A cysteine in the metal-binding loop of a bacterial 2Fe-2S ferredoxin-type domain-containing protein lies near the middle of this site, with a leucine-rich helix on one side and the C-terminal tail on the other. The binder is a nanobody, numbered sequentially rather than by an antibody scheme. All structures and outcomes here are computed, and none has been checked by experiment.

Target: MPSIEFEAVGLLSEKWAEVPEGGDLVDVCDQVLAAIPFSCRSASCGTCHIEILEGADLFEPPSEAEADLLDLLDGPPNSRLACQARVKAGPGFIRIRPVNAPLR

Starting nanobody: QVQLQESGGGLVQPGGSLRLSCAASGSGITIKLFGWYRQAPGKQREQVATIGRNGKTIYADSVKGRFTISRDNAKNTVYLQMNSLKPEDTAVYYCNAFGNYDTGYYFDSWGQGTQVTVSS

The two are predicted to dock like this:
Amino acid sequence: MPSIEFEAVGLLSEKWAEVPEGGDLVDVCDQVLAAIPFSCRSASCGTCHIEILEGADLFEPPSEAEADLLDLLDGPPNSRLACQARVKAGPGFIRIRPVNAPLR
Amino acid sequence: QVQLQESGGGLVQPGGSLRLSCAASGSGITIKLFGWYRQAPGKQREQVATIGRNGKTIYADSVKGRFTISRDNAKNTVYLQMNSLKPEDTAVYYCNAFGNYDTGYYFDSWGQGTQVTVSS
């Protein structure tokens, strides 16, 4: 089952989750209160921009809409939008670094 | 705090043109995305156009070929050139800026809006 580590950002601590059946990353983030800010949740802003430090191949590929916005953001390699990313079922380890810190 | 000041709205006849401008103010900021959104009465706010620092763009289908978004990074200013305006373009147009302070914290700031009215 993939295990996910969400790195700390700013004042928000790191979090961990297990996602044995895969699924929408946004739901995992909401469940464990990961240090990833969200705003639009529809691939129209950059708030949930993340870098996949390990386990990028454990994600389903981005949709055209996600890929287009990521192209505008011009971020680090293996960038995703957390609100759009889906984790594949199966074994593995994922490590995620939020690109943005919340203002609070 | 990042503040946005829009200008350029007004009343125009169908087929006419308007150019919207929006200047962002604030120290120690990098604006990753500028966007124009619009909201007509009784409708939800919708994306019109978005532009990245690298100049790449996304447009709503309803405005492709008629509207052009551009930005001047030295002035932290975004523009929307609106040509071939139609009555259905009537809305309050909002500027949005998303980016980061030098500290790494993000901002997602909105202007107060400027009215565009296309009426014969």
């Amino acid at each position: 089952m993939p295990s996910i580590e969400f790195e700390a950002v700013g004042l928000l601590s790191e979090k961990w989750a297990e996602v044995p059946e895969g699924g929408d990353l946004v739901d995992v983030c909401d469940q464990v209160l990961a240090a990833i800010p969200f705003s639009c949740r529809s691939a129209s802003c950059g708030t949930c921009h993340i870098e996949i430090l390990e386990g990028a191949d454990l994600f389903e590929p981005p949709s055209e809409a996600e890929a287009d916005l990521l192209d505008l953001l011009d971020g680090p390699p293996n960038s995703r939008l957390a609100c759009q990313a889906r984790v594949k079922a199966g074994p593995g380890f994922i490590r995620i670094r939020p690109v943005n810190a919340p203002l609070r | 705090q990042v503040q946005l000041q829009e200008s350029g709205g007004g009343l125009v006849q169908p087929g006419g043109s308007l150019r919207l401008s929006c200047a962002a103010s604030g120290s120690g900021i990098t604006i990753k995305l500028f966007g124009w959104y619009r909201q007509a009465p009784g409708k939800q706010r919708e994306q019109v156009a978005t532009i990245g620092r690298n100049g790449k763009t996304i447009y709503a289908d309803s405005v492709k070929g008629r509207f052009t978004i551009s930005r001047d990074n030295a002035k932290n200013t975004v523009y929307l050139q609106m040509n071939s305006l139609k009555p259905e373009d009537t809305a309050v147009y909002y500027c949005n800026a998303f980016g980061n302070y030098d500290t790494g914290y993000y901002f997602d700031s909105w202007g107060q809006g400027t009215q565009v009215t296309v009426s014969s």

The nanobody's Leu33 in CDR1 and Thr50, Asn54, Lys56 and Ile58 in CDR2 meet the target helix from Asp68 to Leu73. Framework Tyr37 hydrogen-bonds to the backbone of target Ser44, while CDR3 spans the cysteine loop and the tail. Each variant carries substitutions in the nanobody and is compared with the best design so far, initially the starting sequence.

With p.Phe98Gly/p.Tyr106His, predicted affinity falls sharply. In CDR3, Phe98 covers target Gly46 and Thr47, while Tyr106 lies against target Pro37, Thr47 and the tail, sharing a backbone hydrogen bond with Ala101. The variant has no reliable pose. Removing one ring and shrinking the other may leave too little buried surface.

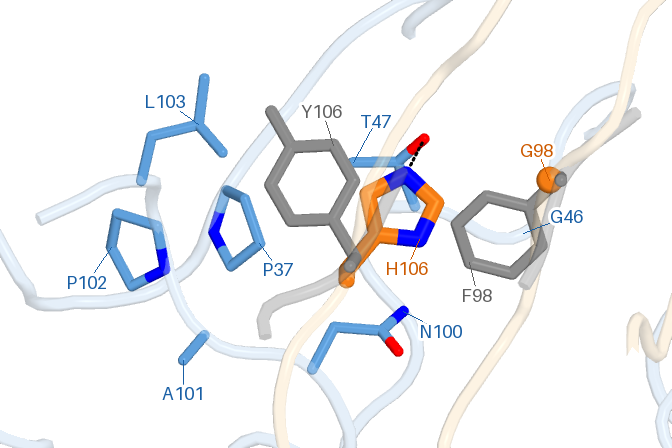
p.Phe98Gly/p.Tyr106His near target Pro37, Gly46, Thr47 and Ala101, with old side chains gray, new ones orange and target residues blue. In every panel, a dashed line is a polar contact in that particular model; the text counts only contacts that most of the models share.

The variant p.Phe98Pro/p.Tyr105Asn ranks far worse, and its placement is uncertain. Proline lacks the reach of Phe98 and constrains the backbone, while asparagine replaces a CDR3 ring resting on target Ala101, Pro102 and Leu103. Either could be responsible.

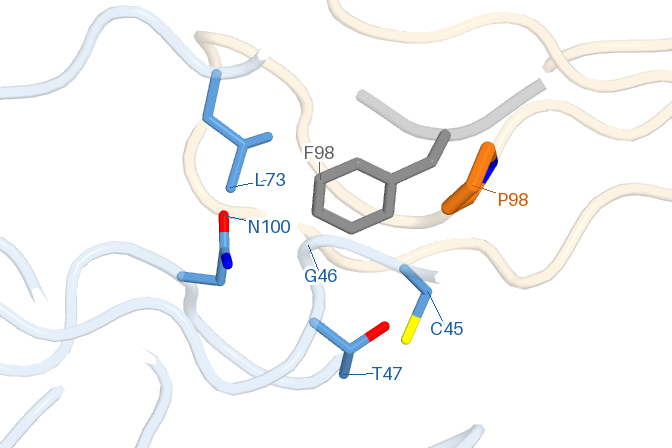
p.Phe98Pro laid onto the earlier design's pose, near target Cys45, Gly46 and Thr47.

For p.Ile58Glu/p.Phe98Asp, the modelled interface deteriorates severely, leaving no dependable pose. Ile58 normally touches target Asp68, Leu69 and Leu72, so glutamate there would face an acid and two leucines. Aspartate at 98 would also put a charge where a nonpolar ring was, probably at a cost in desolvation.

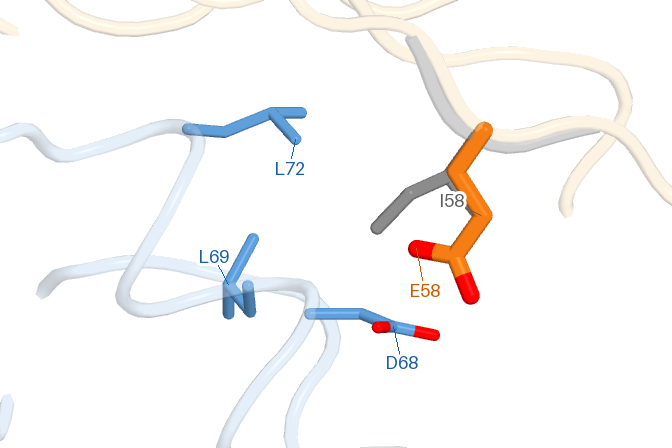
p.Ile58Glu laid onto the earlier design's pose, near target Asp68, Leu69 and Leu72.

Predicted affinity falls with p.Lys32Glu/p.Tyr106Lys. CDR1 position 32 is peripheral with either charge. Lys106 hydrogen-bonds to target Asn100 but gives up the tyrosine's other contacts. Nanobody Tyr105 trades target Ala101 and Pro102 for Arg104, and the hydrogen bond between the two chains' Asn100 residues disappears. A flexible side chain seems a poor replacement for the broad ring.

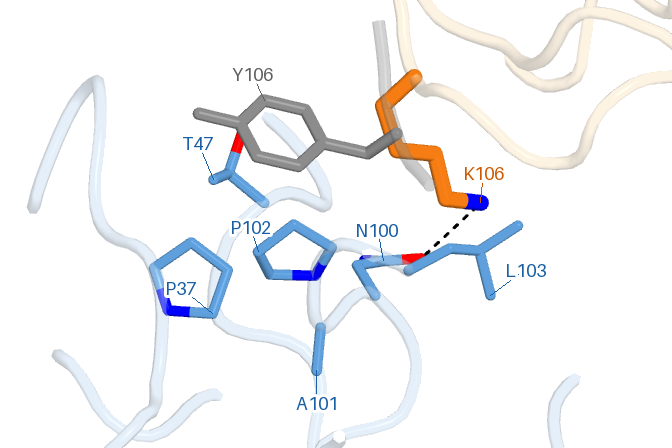
p.Tyr106Lys near target Pro37, Thr47, Asn100 and Ala101.

The pair p.Ile58Leu/p.Tyr105Gly ranks about the same and is not kept. Leu58 retains target Asp68 and Leu72 but loses Leu69, and Gly105 makes no lasting contact. The tyrosine's contacts with the tail therefore appear dispensable, at least alongside Leu58.

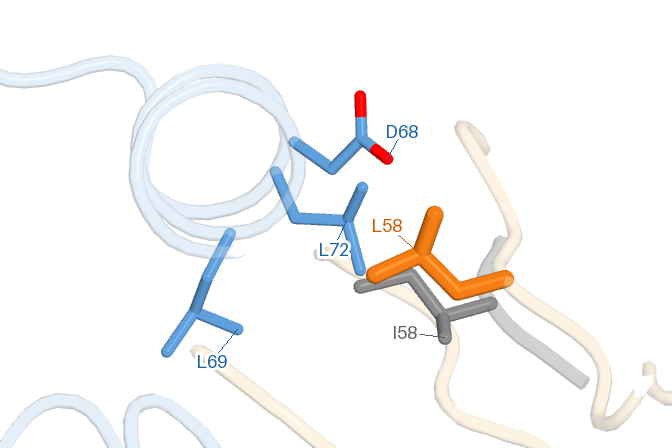
p.Ile58Leu beside target Asp68, Leu69 and Leu72.

The variant p.Lys56Tyr/p.Thr57Ile ranks much worse and cannot be placed with confidence. Lys56 lies along target Asp71 and Leu72 and forms a salt bridge with Asp71, whereas Thr57 only grazes Leu72. Losing the charge pair is a plausible cause, though the isoleucine may contribute.

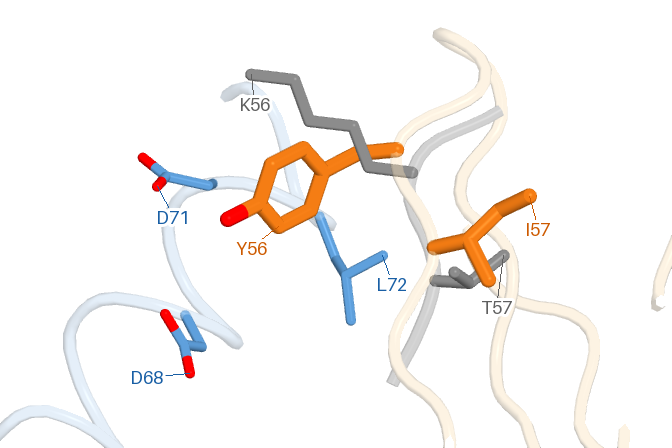
p.Lys56Tyr/p.Thr57Ile near target Asp68, Asp71 and Leu72.

With p.Leu33Ala/p.Gly104Pro, the modelled interface deteriorates. Leu33 bridges target Cys45, Leu69, Leu72 and Leu73, but alanine hardly reaches Leu72. In CDR3, Pro104 gains packing and a backbone hydrogen bond with target Ala101, while Tyr105 loses target Pro102. The emptied hydrophobic patch probably outweighs the gain.

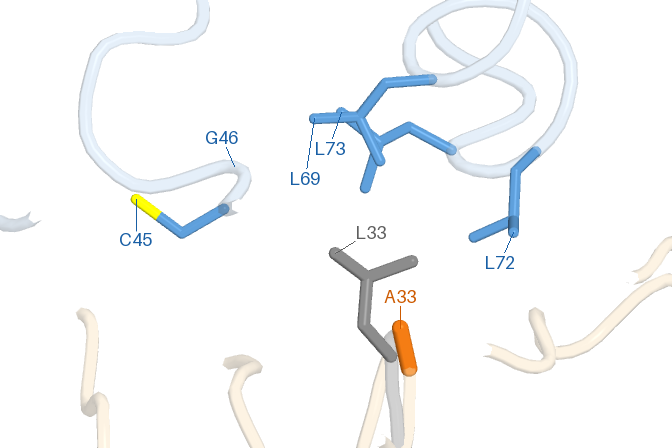
p.Leu33Ala facing target Cys45, Leu69, Leu72 and Leu73.

Predicted affinity is essentially unchanged by p.Phe98Tyr/p.Tyr106Phe, which is set aside. Tyr98 keeps the old contacts, reaches target Leu73 and hydrogen-bonds to target Asn100 and the Gly46 backbone. Phe106 holds most of its packing but loses target Pro102 and the Ala101 hydrogen bond, and Tyr105 slips off both residues. These similar rings seem tolerated, although gains and losses may be cancelling.

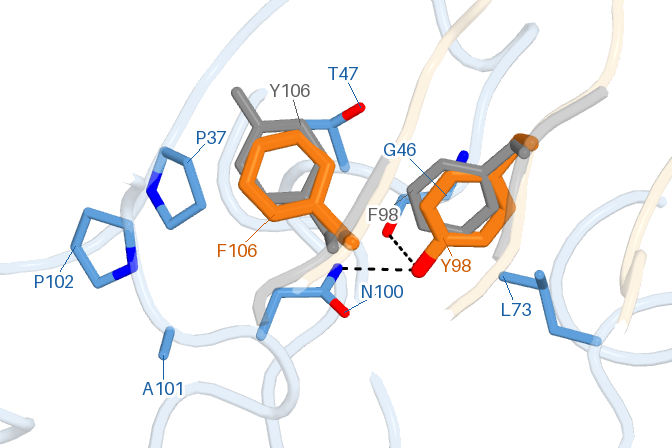
p.Phe98Tyr/p.Tyr106Phe near target Pro37, Gly46, Thr47 and Asn100.

With p.Arg53Phe/p.Gly104Val, the modelled interface improves, and this becomes the best design so far. CDR2 position 53 only brushes target Leu72 before and after. Where glycine scarcely met the target, Val104 reaches its Val9 and forms a backbone hydrogen bond with its Ala101. The contacts point to valine, but the two substitutions are not separated.

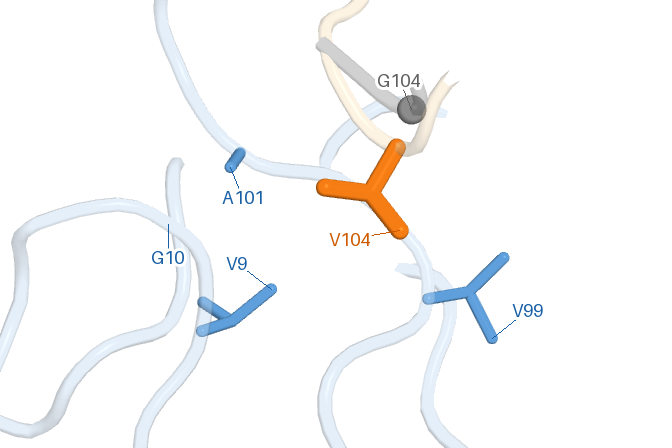
p.Gly104Val near target Val9, Gly10, Val99 and Ala101.

On this new background, p.Leu33Ala/p.Phe53Leu ranks far worse. Alanine again vacates the hydrophobic patch, and Leu53 has no steady contact. Phe98 trades target Thr47 for Cys45 and Leu73, and Lys32 gains a hydrogen bond to target Asn100, but Tyr101 and Val104 lose target Leu103 and Val9 respectively. Leu33 may help position CDR3 as well as cover the helix.

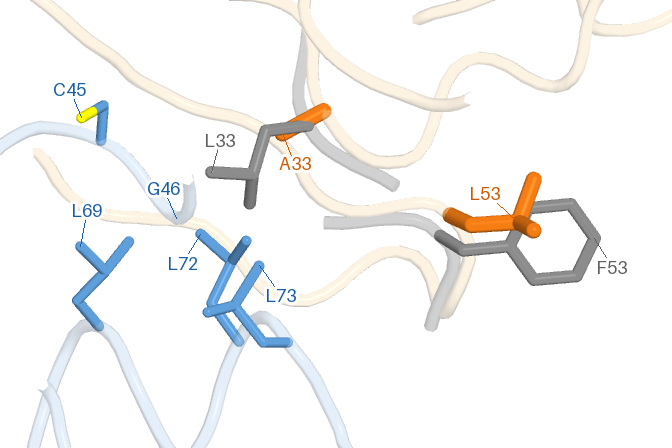
p.Leu33Ala/p.Phe53Leu near target Cys45, Leu69, Leu72 and Leu73.

Predicted affinity drops with p.Tyr101Arg/p.Tyr106Trp. Arginine abandons the contact that CDR3 Tyr101 makes with target Leu103. Trp106 retains target Pro37, Thr47 and Asn100 but not Ala101 or Pro102. Although Tyr37 settles against target Ser44, nanobody Asn100 and Val104 lose their hydrogen bonds, and Val104 leaves target Val9. The larger ring may be lifting CDR3 from the tail.

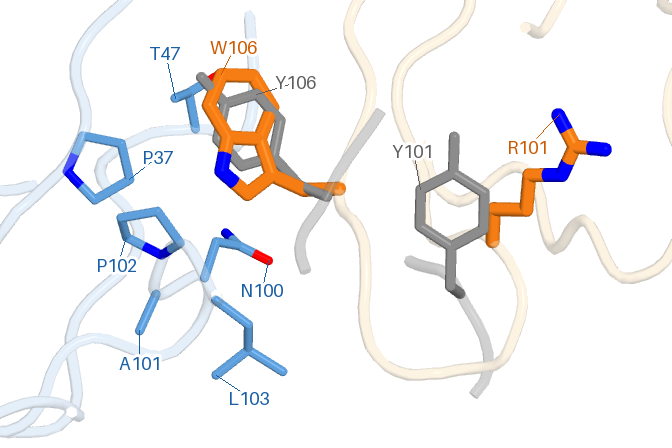
p.Tyr101Arg/p.Tyr106Trp near target Pro37, Thr47, Asn100 and Leu103.

The modelled interface deteriorates greatly with p.Lys32Leu/p.Lys56Arg. Arg56 preserves the packing and the salt bridge with target Asp71, and Leu32 gives up only faint contacts. Further away, nanobody Asn100, Tyr101 and Val104 lose their links to target Asn100, Leu103 and Val9. Contacts at the substituted positions do not explain so large an effect.

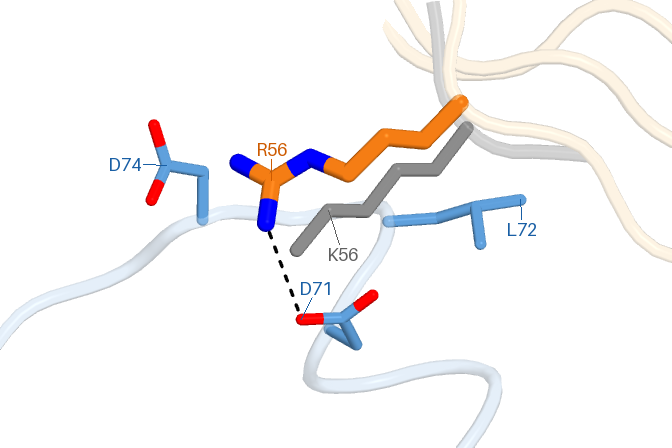
p.Lys56Arg beside target Asp71, Leu72 and Asp74.

The variant p.Gly52Leu/p.Tyr105Val ranks far worse, with no trustworthy pose. Gly52 sits in CDR2 at the edge of target Leu72, and Tyr105 here touches target Gly10 as well as the tail. Since glycine at 105 was tolerated earlier, crowding by Leu52 is a reasonable suspect, though valine could also distort CDR3.

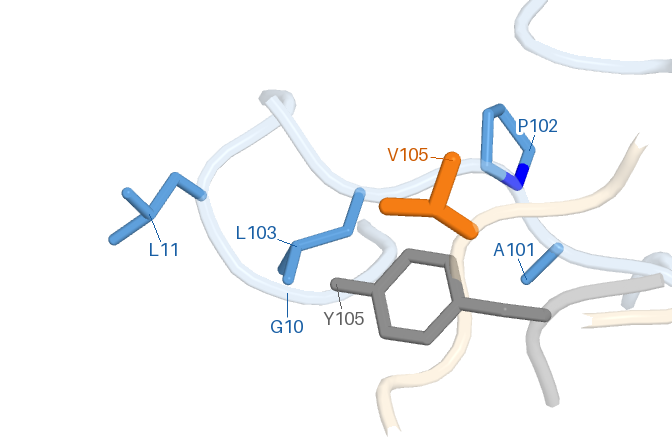
p.Tyr105Val near target Gly10, Ala101, Pro102 and Leu103.

With p.Phe98Ile/p.Tyr101Trp, predicted affinity falls steeply and the pose becomes uncertain. Isoleucine is hydrophobic but offers no flat face to target Gly46 and Thr47, while tryptophan adds bulk beside target Leu103. Every variant lacking a ring at 98 has lost its pose, though each also carries a second substitution.

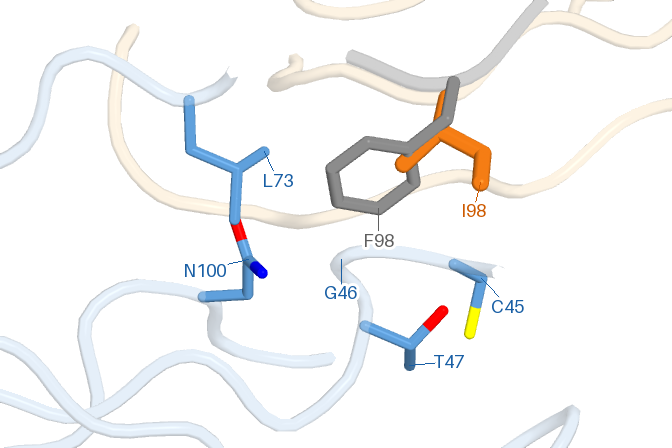
p.Phe98Ile near target Cys45, Gly46 and Thr47.

Predicted affinity rises substantially with p.Val104Ile/p.Asp108Tyr, which is carried forward as the best design so far. Ile104 keeps the backbone hydrogen bond and rests against target Ala101 instead of Val9. In CDR3, Asp108, initially hydrogen-bonded to target Ser39, by now only skims Ser39 and Thr47, whereas Tyr108 lies against Ser39 and Cys45. Phe98 also reaches target Leu73. Replacing a loosely engaged charge with a ring plausibly helps, but the credit belongs to the pair.

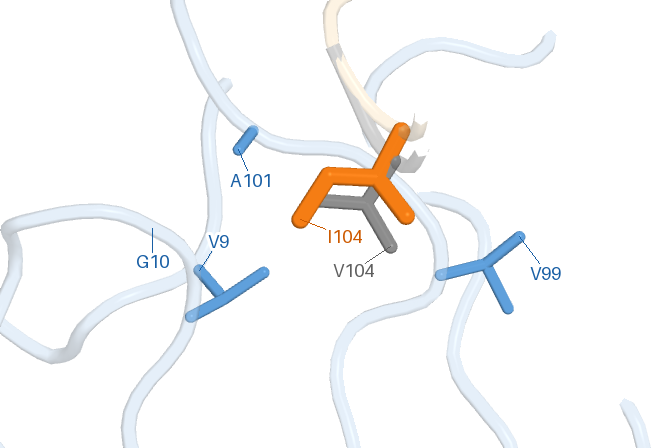
p.Val104Ile near target Val9, Gly10, Val99 and Ala101.

Against that design, p.Leu33Ile/p.Asn100Ala ranks much worse. Ile33 keeps target Cys45, Leu69 and Leu73 but misses Leu72, and Ala100 cannot make the side-chain hydrogen bond to target Asn100. The size of the penalty suggests that leucine's shape, that polar link, or both matter considerably.

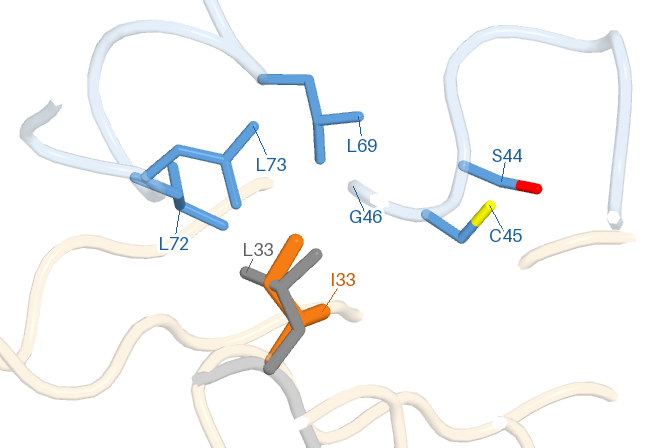
p.Leu33Ile facing target Cys45, Leu69, Leu72 and Leu73.

For p.Thr50Ala/p.Ile104Phe, the modelled interface deteriorates markedly. Ala50 nearly loses the threonine's contact with target Leu72, and Phe104 merely grazes target Ala101, without the backbone hydrogen bond. Leu33 also leaves target Leu73, while Tyr37 gains packing with target Ser44. Alanine may be too small for its place and phenylalanine too bulky for its own.

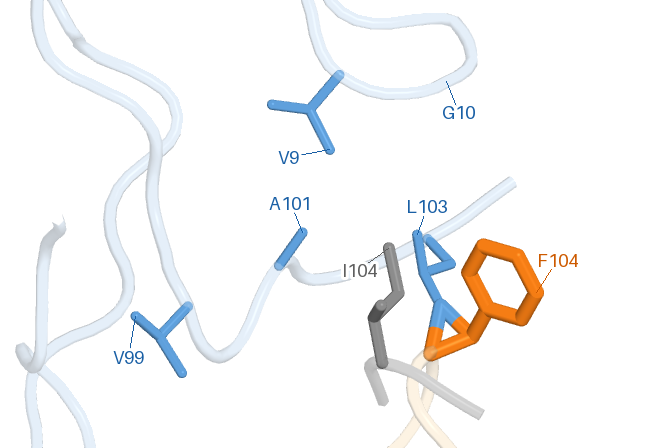
p.Ile104Phe near target Val9, Val99, Ala101 and Leu103.

Predicted affinity falls with p.Thr57Tyr/p.Tyr106Leu. Position 57 stays marginal, while Leu106 keeps only target Pro37 and Asn100. Asn54 gains a hydrogen bond to target Asp74 and Phe98 reaches target Cys45, but Tyr37 and nanobody Asn100 lose their hydrogen bonds and Ile58 leaves target Leu69. Leucine apparently cannot span the surface that tyrosine covers.

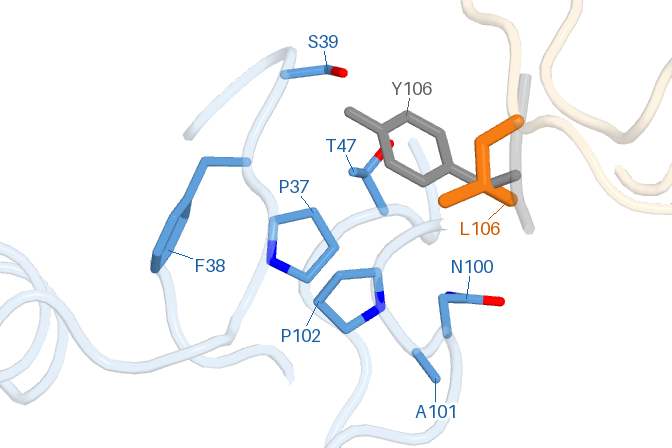
p.Tyr106Leu near target Pro37, Thr47, Asn100 and Ala101.

The best design overall is p.Arg53Phe/p.Gly104Ile/p.Asp108Tyr relative to the start. It ranks far better than the starting nanobody, and its interface is predicted with confidence.

Final nanobody: QVQLQESGGGLVQPGGSLRLSCAASGSGITIKLFGWYRQAPGKQREQVATIGFNGKTIYADSVKGRFTISRDNAKNTVYLQMNSLKPEDTAVYYCNAFGNYDTIYYFYSWGQGTQVTVSS

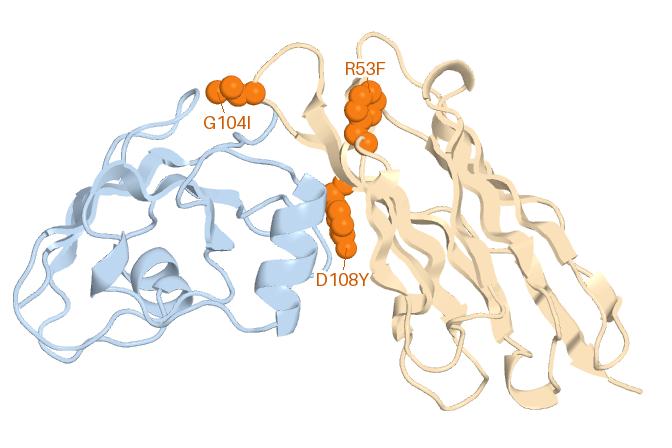
The whole final complex, with the target pale blue, the nanobody pale orange and side chains that differ from the start as orange spheres.

Along the target helix, the predictions favor nanobody Leu33 over the patch formed by Cys45, Leu69, Leu72 and Leu73. Thr50 and isoleucine or leucine at 58 help cover target Leu72, and Lys56 pairs with target Asp71. Over the cysteine loop and tail, they favor phenylalanine or tyrosine at nanobody positions 98 and 106, with Asn100 hydrogen-bonded to its target namesake and Tyr101 beside target Leu103. The gains come with Phe53, whose role is unclear, a branched aliphatic residue at 104 whose backbone pairs with target Ala101, and Tyr108 against target Ser39 and Cys45. Tyr105 appears less essential than its contacts suggest.

The predictions weigh against shrinking nanobody positions 33 or 50, removing the ring at 98 or 106, adding bulk at 52, and placing an acid at 58, phenylalanine at 104 or tryptophan at 106. Even the lightly engaged Lys32 is best left alone. Because every variant changes two residues, these preferences are inferences, firmest where several variants agree, as at 33, 98 and 106.